Target, a bacterial plasmid stabilization protein: MLVEFIEPASLELDDAIEYYNLQSAGLGFNFFDEVLETINLISLFPAIWSPNSNNTRKAVLSKFPFNLIYTILEEKIFIIAVAHQHREPEYWIDRMKE

Starting antibody Fv: VH: EVQLVESGGGLIQPGGSLRLSCAASGFLINLVKMSWVRQAPGKGLEWVSVIDKDGNTHYADSVKGRFTISRDNSKNTLYLQMSSLRAEDTAVYYCARGLLKSLNYWGQGTMVTVSS VL: DIQMTQSPFTLSASVGDRVTITCRASQSIGNNLNWYQQKPGKAPKLLIYAADKLMSGVPSRFSGSESGTDFTLTISSLQPEDFATYYCQQETNNIITFGQGTKVEIK

Computed backbone of the complex, before any changes:
């Protein structure tokens, strides 16, 4: 199944990669690799993570305190948010209007 | 696990055509930049082409107009269509995954020999 | 296009030696310079990105530095597994160029 980022999620990804590379050499590469691995699992098994609210699902990264919020629409997967676990729940809700 | 597997190399006469394939697993190729890099026997690395997340393409001057990079996202496969091949195109061709202006994962390469 | 001039082309060294490889960019590239190691019959492996940042799992005997358009890869105490060819690489406006390579050989 094809996967795309919406623009706010793409910006969150870039920001998190930059943040981790500033913290430790190579850490942003490791973060990106886990994001890509997680999305690969979502593409093969779209329902692998439990339903969340508002027709979304929440994929939990194992090595980093981030979640990927995604939705399945018309046989396509959209990454709605690359969300730090400390963020307010559902801060991304207004992105679902698009 | 991330893997990149090139195929489609072989012996071809000058002026001929070949299409190289790079099958990716462990990630989706449309989410990253993907490049082709070649290495002639006993020589250094030469970048050939890139396709970015949006499908925009760029080429080295040595191959521009003769080579076309493309991808099939449903097969998670990168391609290099080579035409008007010359002896100087003889090389091992690698596909590579890009991040932060670097190439952080590479395939094993496939050999292309252009000889009469 | 930006040219990367790498030197030396070949370097003979013994285990325990300090090895220095240089790469010069034809114009300013900031810190956007990467170093790769390639062993015979293998694909290159990314060692250093952004001039001086080590990839995960790369031994601390490897280091990178920059001064203007001059970039240096240093191996502080050469080990048997470090005999390989090293390349520098940059990307500007989606165009990638590599240095010519430096083969580090056993003396």
């Amino acid at each position: 199944m094809l996967v795309e980022f919406i623009e706010p999620a793409s910006l969150e990804l870039d920001d998190a990669i930059e943040y981790y590379n500033l913290q430790s050499a190579g850490l942003g590469f490791n973060f990106f690799d886990e994001v890509l691995e997680t999305i690969n699992l979502i593409s093969l098994f779209p329902a692998i993570w439990s339903p969340n609210s508002n027709n979304t699902r929440k994929a939990v990264l194992s090595k980093f305190p981030f979640n990927l919020i995604y939705t399945i629409l018309e046989e396509k997967i959209f990454i709605i948010a690359v969300a730090h676990q400390h963020r307010e729940p559902e801060y991304w809700i207004d992105r679902m209007k698009e | 696990e991330v893997q990149l597997v090139e195929s489609g190399g072989g012996l071809i006469q000058p002026g001929g055509s070949l299409r190289l394939s790079c099958a990716a697993s462990g990630f989706l190729i449309n989410l990253v930049k993907m490049s082709w890099v070649r290495q002639a026997p006993g020589k250094g690395l030469e970048w050939v082409s890139v396709i970015d997340k949006d499908g925009n393409t760029h080429y080295a001057d040595s191959v521009k107009g003769r080579f076309t990079i493309s991808r099939d996202n449903s097969k998670n496969t990168l391609y290099l269509q080579m035409s008007s091949l010359r002896a100087e195109d003889t090389a091992v061709y690698y596909c590579a995954r890009g991040l932060l202006k670097s190439l952080n994962y590479w395939g094993q390469g496939t050999m292309v020999t252009v000889s009469s | 296009d930006i040219q990367m001039t790498q030197s030396p082309f070949t370097l003979s060294a013994s285990v325990g030696d300090r090895v220095t490889i240089t790469c010069r960019a034809s114009q300013s590239i900031g810190n956007n310079l990467n170093w790769y190691q390639q062993k015979p019959g293998k694909a290159p492996k990314l060692l250093i990105y952004a001039a001086d940042k080590l990839m995960s799992g790369v031994p601390s005997r490897f280091s990178g530095s920059e001064s203007g358009t001059d970039f240096t890869l240093t191996i502080s105490s050469l080990q048997p597994e470090d005999f390989a060819t090293y390349y520098c690489q940059q990307e500007t406006n989606n165009i990638i160029t590599f240095g010519q390579g430096t083969k580090v050989e056993i003396k």

The site centered on a target helix carrying hydrophobic Phe29, Phe32 and Leu36 beside acidic Asp33 and Glu37. The heavy chain covered that helix and reached strand residue Val3, while the light chain shared Phe29 and faced the loop from Ser24 to Gly26. Numbering is sequential along each chain rather than by an antibody scheme. All structures and binding outcomes here were computed, not measured.

## Trial 1: Heavy-chain Leu31

The first swap put asparagine in place of heavy-chain Leu31, a CDR-H1 residue resting against target Phe5, Leu36 and Ile39. It made the antibody a weaker predicted binder, so the start remained the working design. Asparagine hydrogen-bonded to the backbone of target Val3, probably too little compensation for the lost hydrophobic packing.

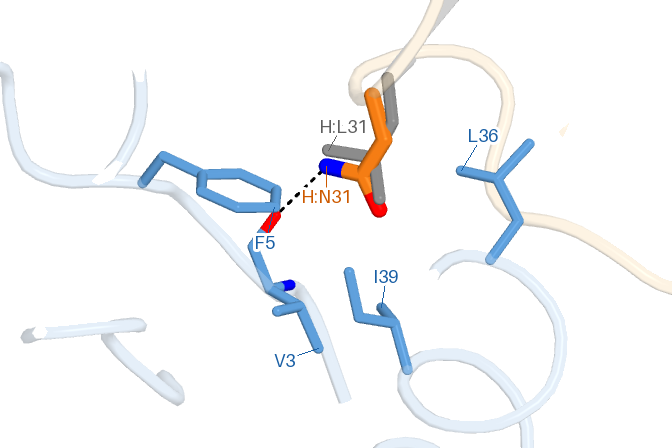
Asparagine (orange) in place of heavy-chain Leu31 (gray), with target Val3, Phe5, Leu36 and Ile39 in blue. Here and below, any dashes link polar atoms that lie close in one sampled model; some don't hold up in repeat predictions, and the text doesn't count them.

## Trial 2: Heavy-chain Val32 and Leu99

Leucine went in place of heavy-chain Val32 (CDR-H1), which touched target Phe32 and Leu36, and valine in place of heavy-chain Leu99 (CDR-H3), which touched target Phe29 and Phe32. Predicted binding fell far below the working design's, and the pair was dropped. No reliable pose emerged. Both swaps stayed hydrophobic, suggesting a problem of shape, though neither could be blamed alone.

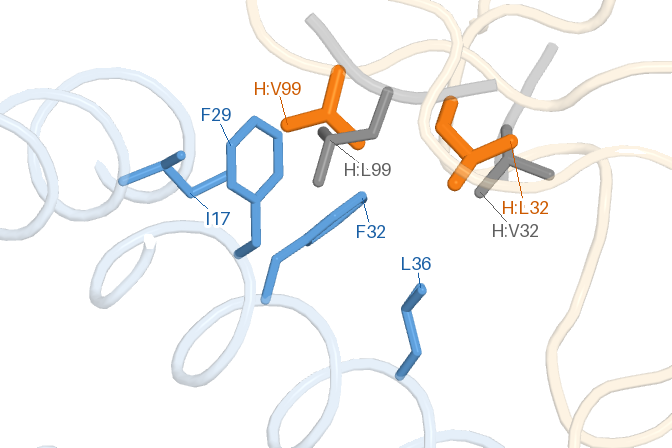
Leucine and valine in place of heavy-chain Val32 and Leu99, with target Ile17, Phe29, Phe32 and Leu36.

## Trial 3: Heavy-chain Val32 and Leu100

This trial combined methionine in place of heavy-chain Val32, against target Phe32 and Leu36, with glutamine in place of heavy-chain Leu100 (CDR-H3), against target Ile17 and Phe29. The working design remained by far the better predicted binder. The variant could not be placed with confidence, leaving crowding by methionine and the polarity of glutamine as possible causes.

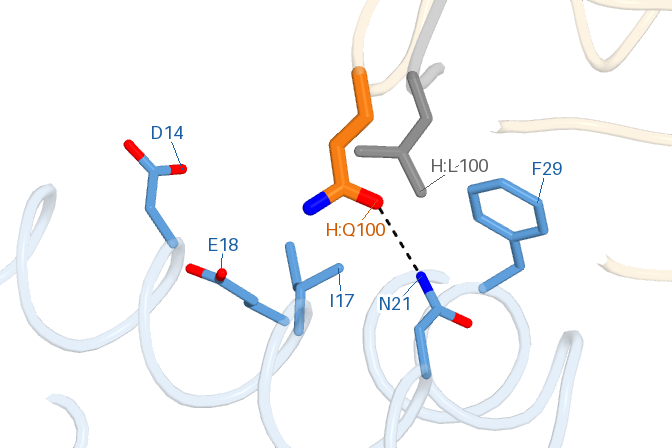
Glutamine in place of heavy-chain Leu100, with target Ile17, Asn21 and Phe29.

## Trial 4: Heavy-chain Arg97

Glutamine was tried in place of heavy-chain Arg97, which formed a salt bridge from CDR-H3 to target Asp33. The predicted verdict was strongly destabilizing for binding, and arginine stayed. The pose became uncertain, plausibly because a neutral amide could not replace the charge pair.

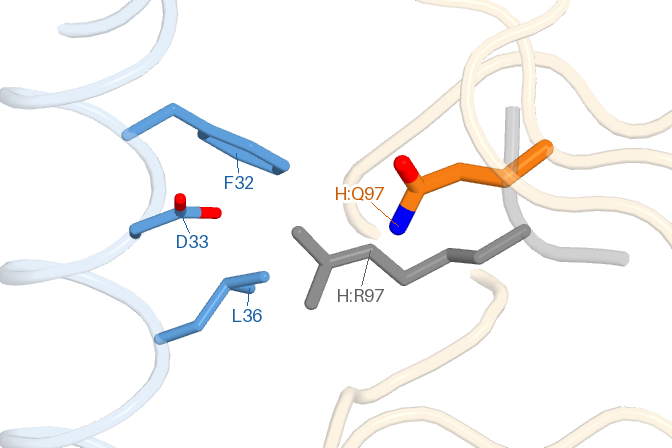
Glutamine in place of heavy-chain Arg97, with target Phe32, Asp33 and Leu36.

## Trial 5: Heavy-chain Gly26

Next came arginine in place of heavy-chain Gly26 (CDR-H1), which only grazed target Leu36, Glu37 and Asn40. The swap rendered the antibody a stronger predicted binder and was kept. Arginine reached target Glu37, and the resulting salt bridge likely supplied the gain.

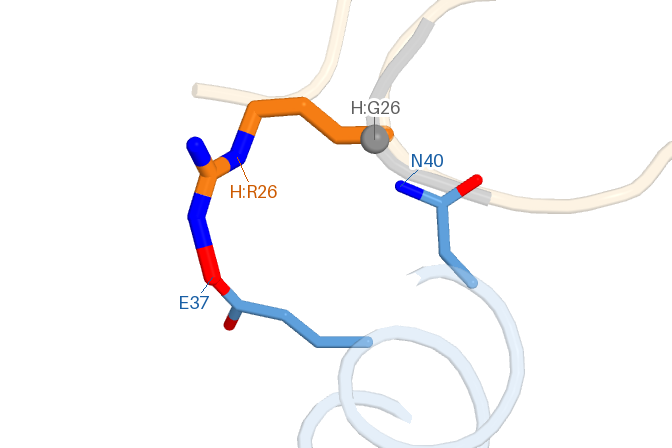
Arginine in place of heavy-chain Gly26, with target Glu37 and Asn40.

## Trial 6: Heavy-chain Leu99

Phenylalanine went in place of heavy-chain Leu99, which lay against target Phe29 and Phe32. The prediction placed this variant above the working design, which it replaced. The ring kept both contacts and added target Ile17 and Gly28, although light-chain Tyr49 stopped packing against target Asn21. A larger aromatic side chain apparently filled this hydrophobic patch better.

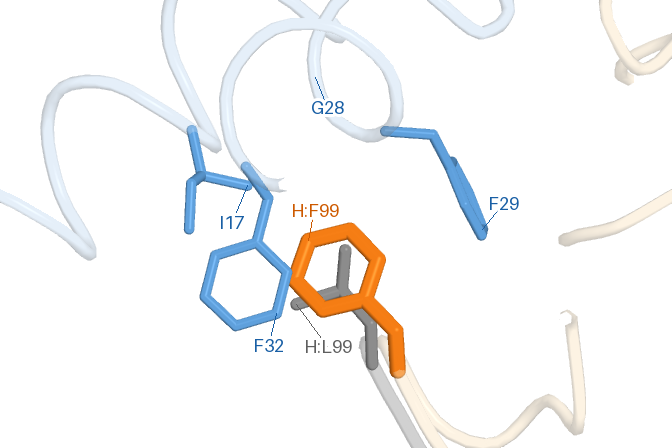
Phenylalanine in place of heavy-chain Leu99, with target Ile17, Gly28, Phe29 and Phe32.

## Trial 7: Heavy-chain Phe27

This swap put leucine in place of heavy-chain Phe27 (CDR-H1), whose ring leaned on target Leu36. The working design was predicted to bind far better and was retained. Leucine merely brushed target Leu36 and Asn40, while heavy-chain Arg97 picked up target Phe32. So large a loss suggested that the ring might also have supported the shape of its own loop.

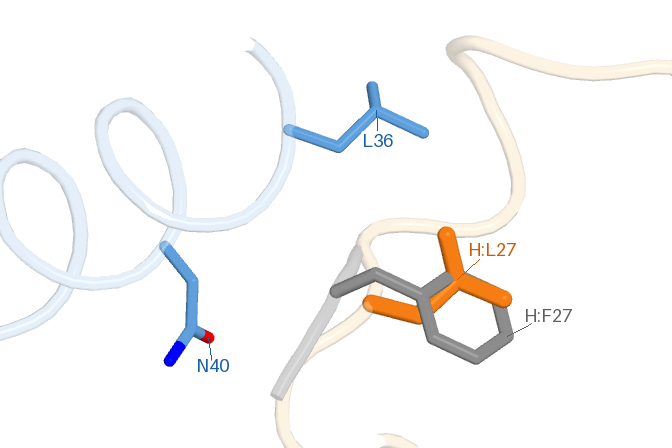
Leucine in place of heavy-chain Phe27, with target Leu36 and Asn40.

## Trial 8: Light-chain Ser56

Glutamine was tried in place of light-chain Ser56, a CDR-L2 residue with no consistent target contact. The change was computed to stabilize binding and was carried forward. Glutamine hydrogen-bonded to target Ser24 and the Ala25 backbone and packed against Gly26. Its longer reach seemingly outweighed the loss of a hydrogen bond between heavy-chain Asn30 and the target Val3 backbone.

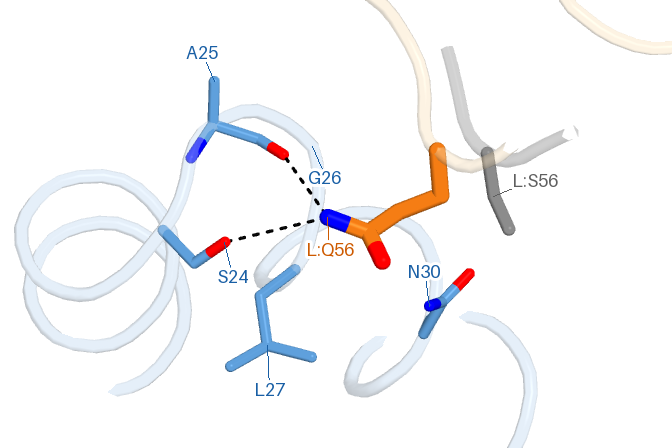
Glutamine in place of light-chain Ser56, with target Ser24, Ala25, Gly26 and Leu27.

## Trial 9: Heavy-chain Val32

Isoleucine went in place of heavy-chain Val32, which contacted target Phe32 and Leu36. This lowered predicted binding strength, so valine stayed. Isoleucine held Phe32 but lost Leu36. Space here was probably tight, a reading consistent with the earlier pairs containing leucine and methionine.

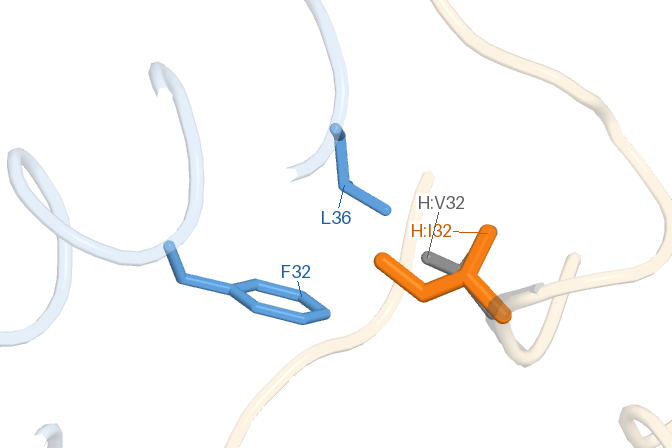
Isoleucine in place of heavy-chain Val32, with target Phe32 and Leu36.

## Trial 10: Light-chain Lys53

Next was alanine in place of light-chain Lys53 (CDR-L2), which rested on target Ala25. Modelled binding came out below the working design's, and the swap was discarded. Alanine hardly reached Ala25, and light-chain Gln56 lost its contacts with target Ser24 and Gly26. Lysine's long side chain may have helped seat the two loops together.

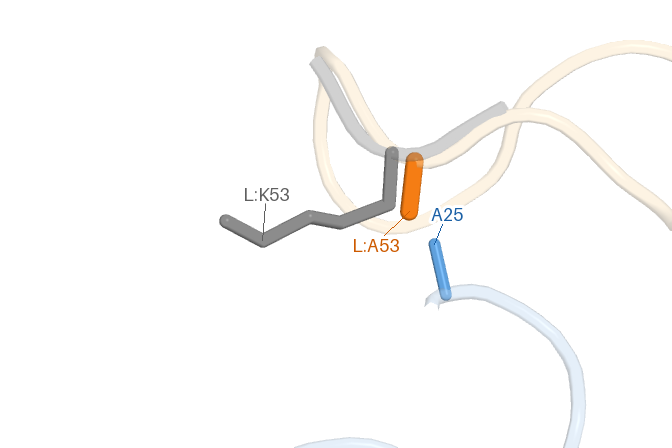
Alanine in place of light-chain Lys53, with target Ala25.

## Trial 11: Heavy-chain Leu28

Phenylalanine was tried in place of heavy-chain Leu28 (CDR-H1), which touched target Val3 and Ser43. The working design stayed on as the better predicted binder. The ring kept both contacts and added target Ile39, and heavy-chain Asn30 and Leu31 gained contacts with target Val3. However, heavy-chain Val32 lost target Leu36, and light-chain Gln56 lost its hydrogen bond to target Ser24. Extra bulk at this edge perhaps shifted the antibody off more valuable contacts.

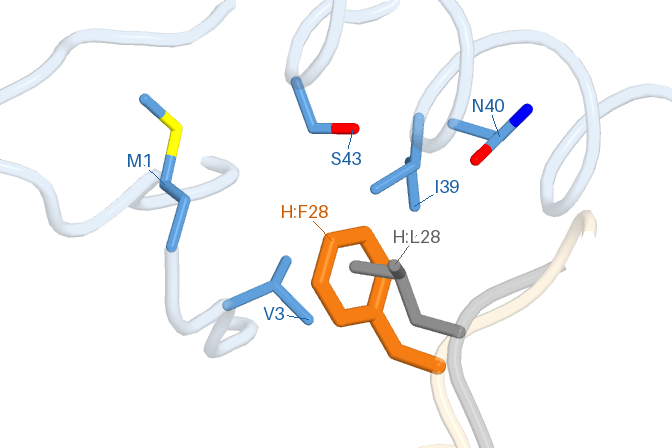
Phenylalanine in place of heavy-chain Leu28, with target Val3, Ile39 and Ser43.

## Trial 12: Heavy-chain Leu28

Arginine then went in place of the same Leu28, beside target Val3 and Ser43. The predicted effect on binding was roughly neutral, and leucine was retained. Arginine packed against target Asn40 and Ser43, apparently an even trade for the Val3 contact.

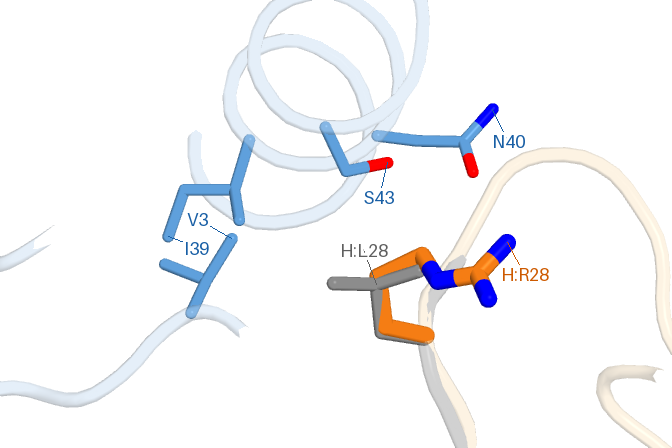
Arginine in place of heavy-chain Leu28, with target Val3, Asn40 and Ser43.

## Trial 13: Heavy-chain Arg97

This trial put leucine in place of heavy-chain Arg97, the salt-bridge partner of target Asp33. It left the antibody a far weaker predicted binder and was dropped. As with glutamine, no dependable pose was found. Neither a polar nor a hydrophobic substitute served, pointing to a need for arginine's charge and reach.

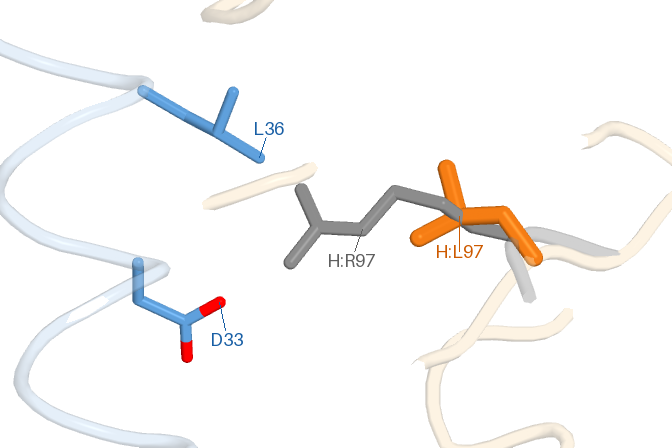
Leucine in place of heavy-chain Arg97, overlaid on the earlier design's pose, with target Asp33 and Leu36.

## Trial 14: Heavy-chain Ser102 and Tyr105

In CDR-H3, threonine went in place of heavy-chain Ser102, which skimmed target Phe29, and lysine in place of heavy-chain Tyr105, which packed against and hydrogen-bonded to target Asp33. The prediction put the pair above the working design, and both were kept. Threonine packed against Phe29, lysine formed a salt bridge with Asp33, and light-chain Gln56 gained target Leu27. The added packing, the charge pair or both could have been responsible.

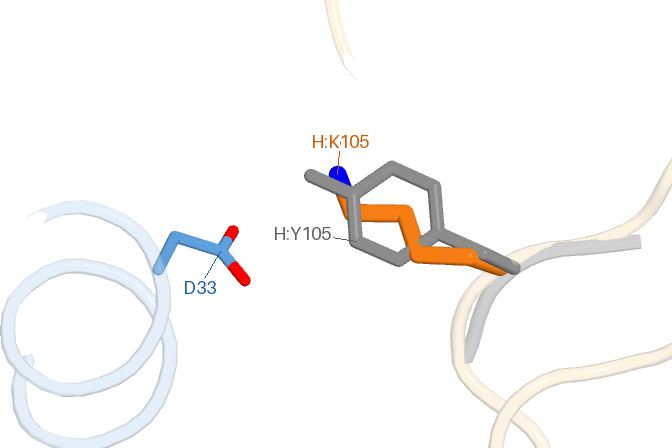
Lysine in place of heavy-chain Tyr105, with target Asp33.

## Trial 15: Heavy-chain Asn30 and light-chain Leu54

Arginine in place of heavy-chain Asn30 (CDR-H1) came with isoleucine in place of light-chain Leu54 (CDR-L2). The asparagine by then only grazed target Val3, and the leucine brushed target Ala25 and Gly26. The variant roughly matched the working design in predicted binding and was not adopted. Arginine met target Leu2, while isoleucine scarcely touched Ala25. These peripheral contacts probably mattered little, though opposing effects could have cancelled.

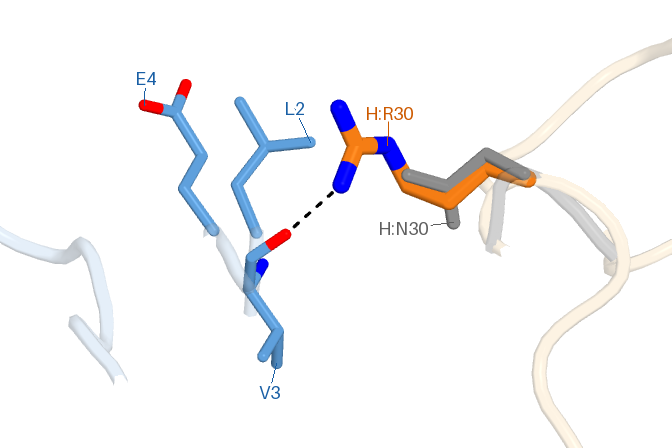
Arginine in place of heavy-chain Asn30, with target Leu2, Val3 and Glu4.

## Trial 16: Heavy-chain Lys105

Aspartate went in place of heavy-chain Lys105, which paired with target Asp33. The computed verdict was destabilizing for binding, so lysine stayed. Aspartate set a negative charge beside Asp33, likely turning attraction into repulsion, and light-chain Lys53 also lost target Ala25.

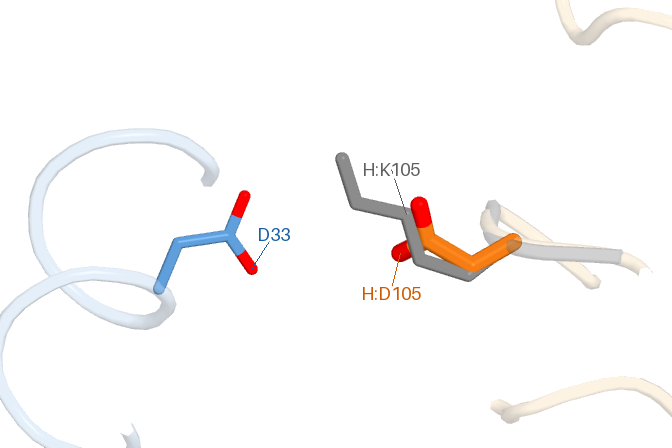
Aspartate in place of heavy-chain Lys105, with target Asp33.

## The resulting design

The best design came from trial 14 and was predicted to bind far better than the start. It carried heavy-chain Arg26, Phe99, Thr102 and Lys105, plus light-chain Gln56.

Final sequence: VH: EVQLVESGGGLIQPGGSLRLSCAASRFLINLVKMSWVRQAPGKGLEWVSVIDKDGNTHYADSVKGRFTISRDNSKNTLYLQMSSLRAEDTAVYYCARGFLKTLNKWGQGTMVTVSS VL: DIQMTQSPFTLSASVGDRVTITCRASQSIGNNLNWYQQKPGKAPKLLIYAADKLMQGVPSRFSGSESGTDFTLTISSLQPEDFATYYCQQETNNIITFGQGTKVEIK

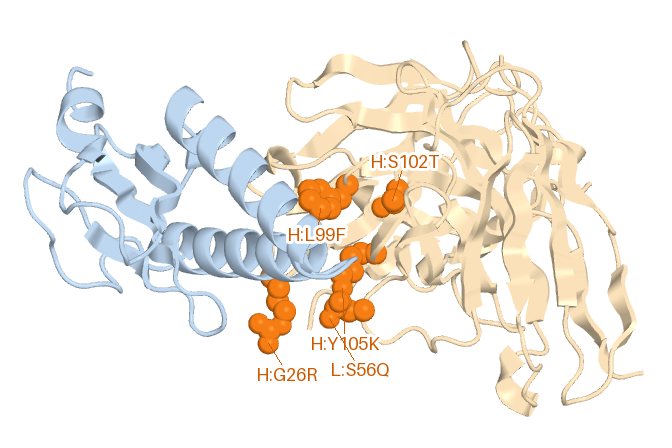
The final complex, with the target pale blue, the antibody pale orange and the changed side chains as orange spheres.

The predictions favored a closely fitted hydrophobic center. Heavy-chain Phe99 covered target Ile17, Phe29 and Phe32, while heavy-chain Phe27, Leu31 and compact Val32 gathered around target Leu36. Aromatic rings did better than leucine at heavy-chain positions 27 and 99. Heavy-chain Leu100, Thr102 and Asn104 and light-chain Leu46, Tyr49 and Met55 also surrounded target Phe29, though their individual contributions were not isolated.

Beside that center, the predictions favored positive charges facing the target's acids: heavy-chain Arg97 above all, joined by Lys105 at target Asp33, and heavy-chain Arg26 at target Glu37. The target loop around Ala25 suited long polar side chains such as light-chain Lys53 and Gln56.

The models argued against neutralizing heavy-chain Arg97, placing an acid beside target Asp33, making heavy-chain Leu31 polar, enlarging heavy-chain Val32 or trimming light-chain Lys53. Heavy-chain position 28 accepted leucine or arginine but did worse with phenylalanine, despite the ring's added contact.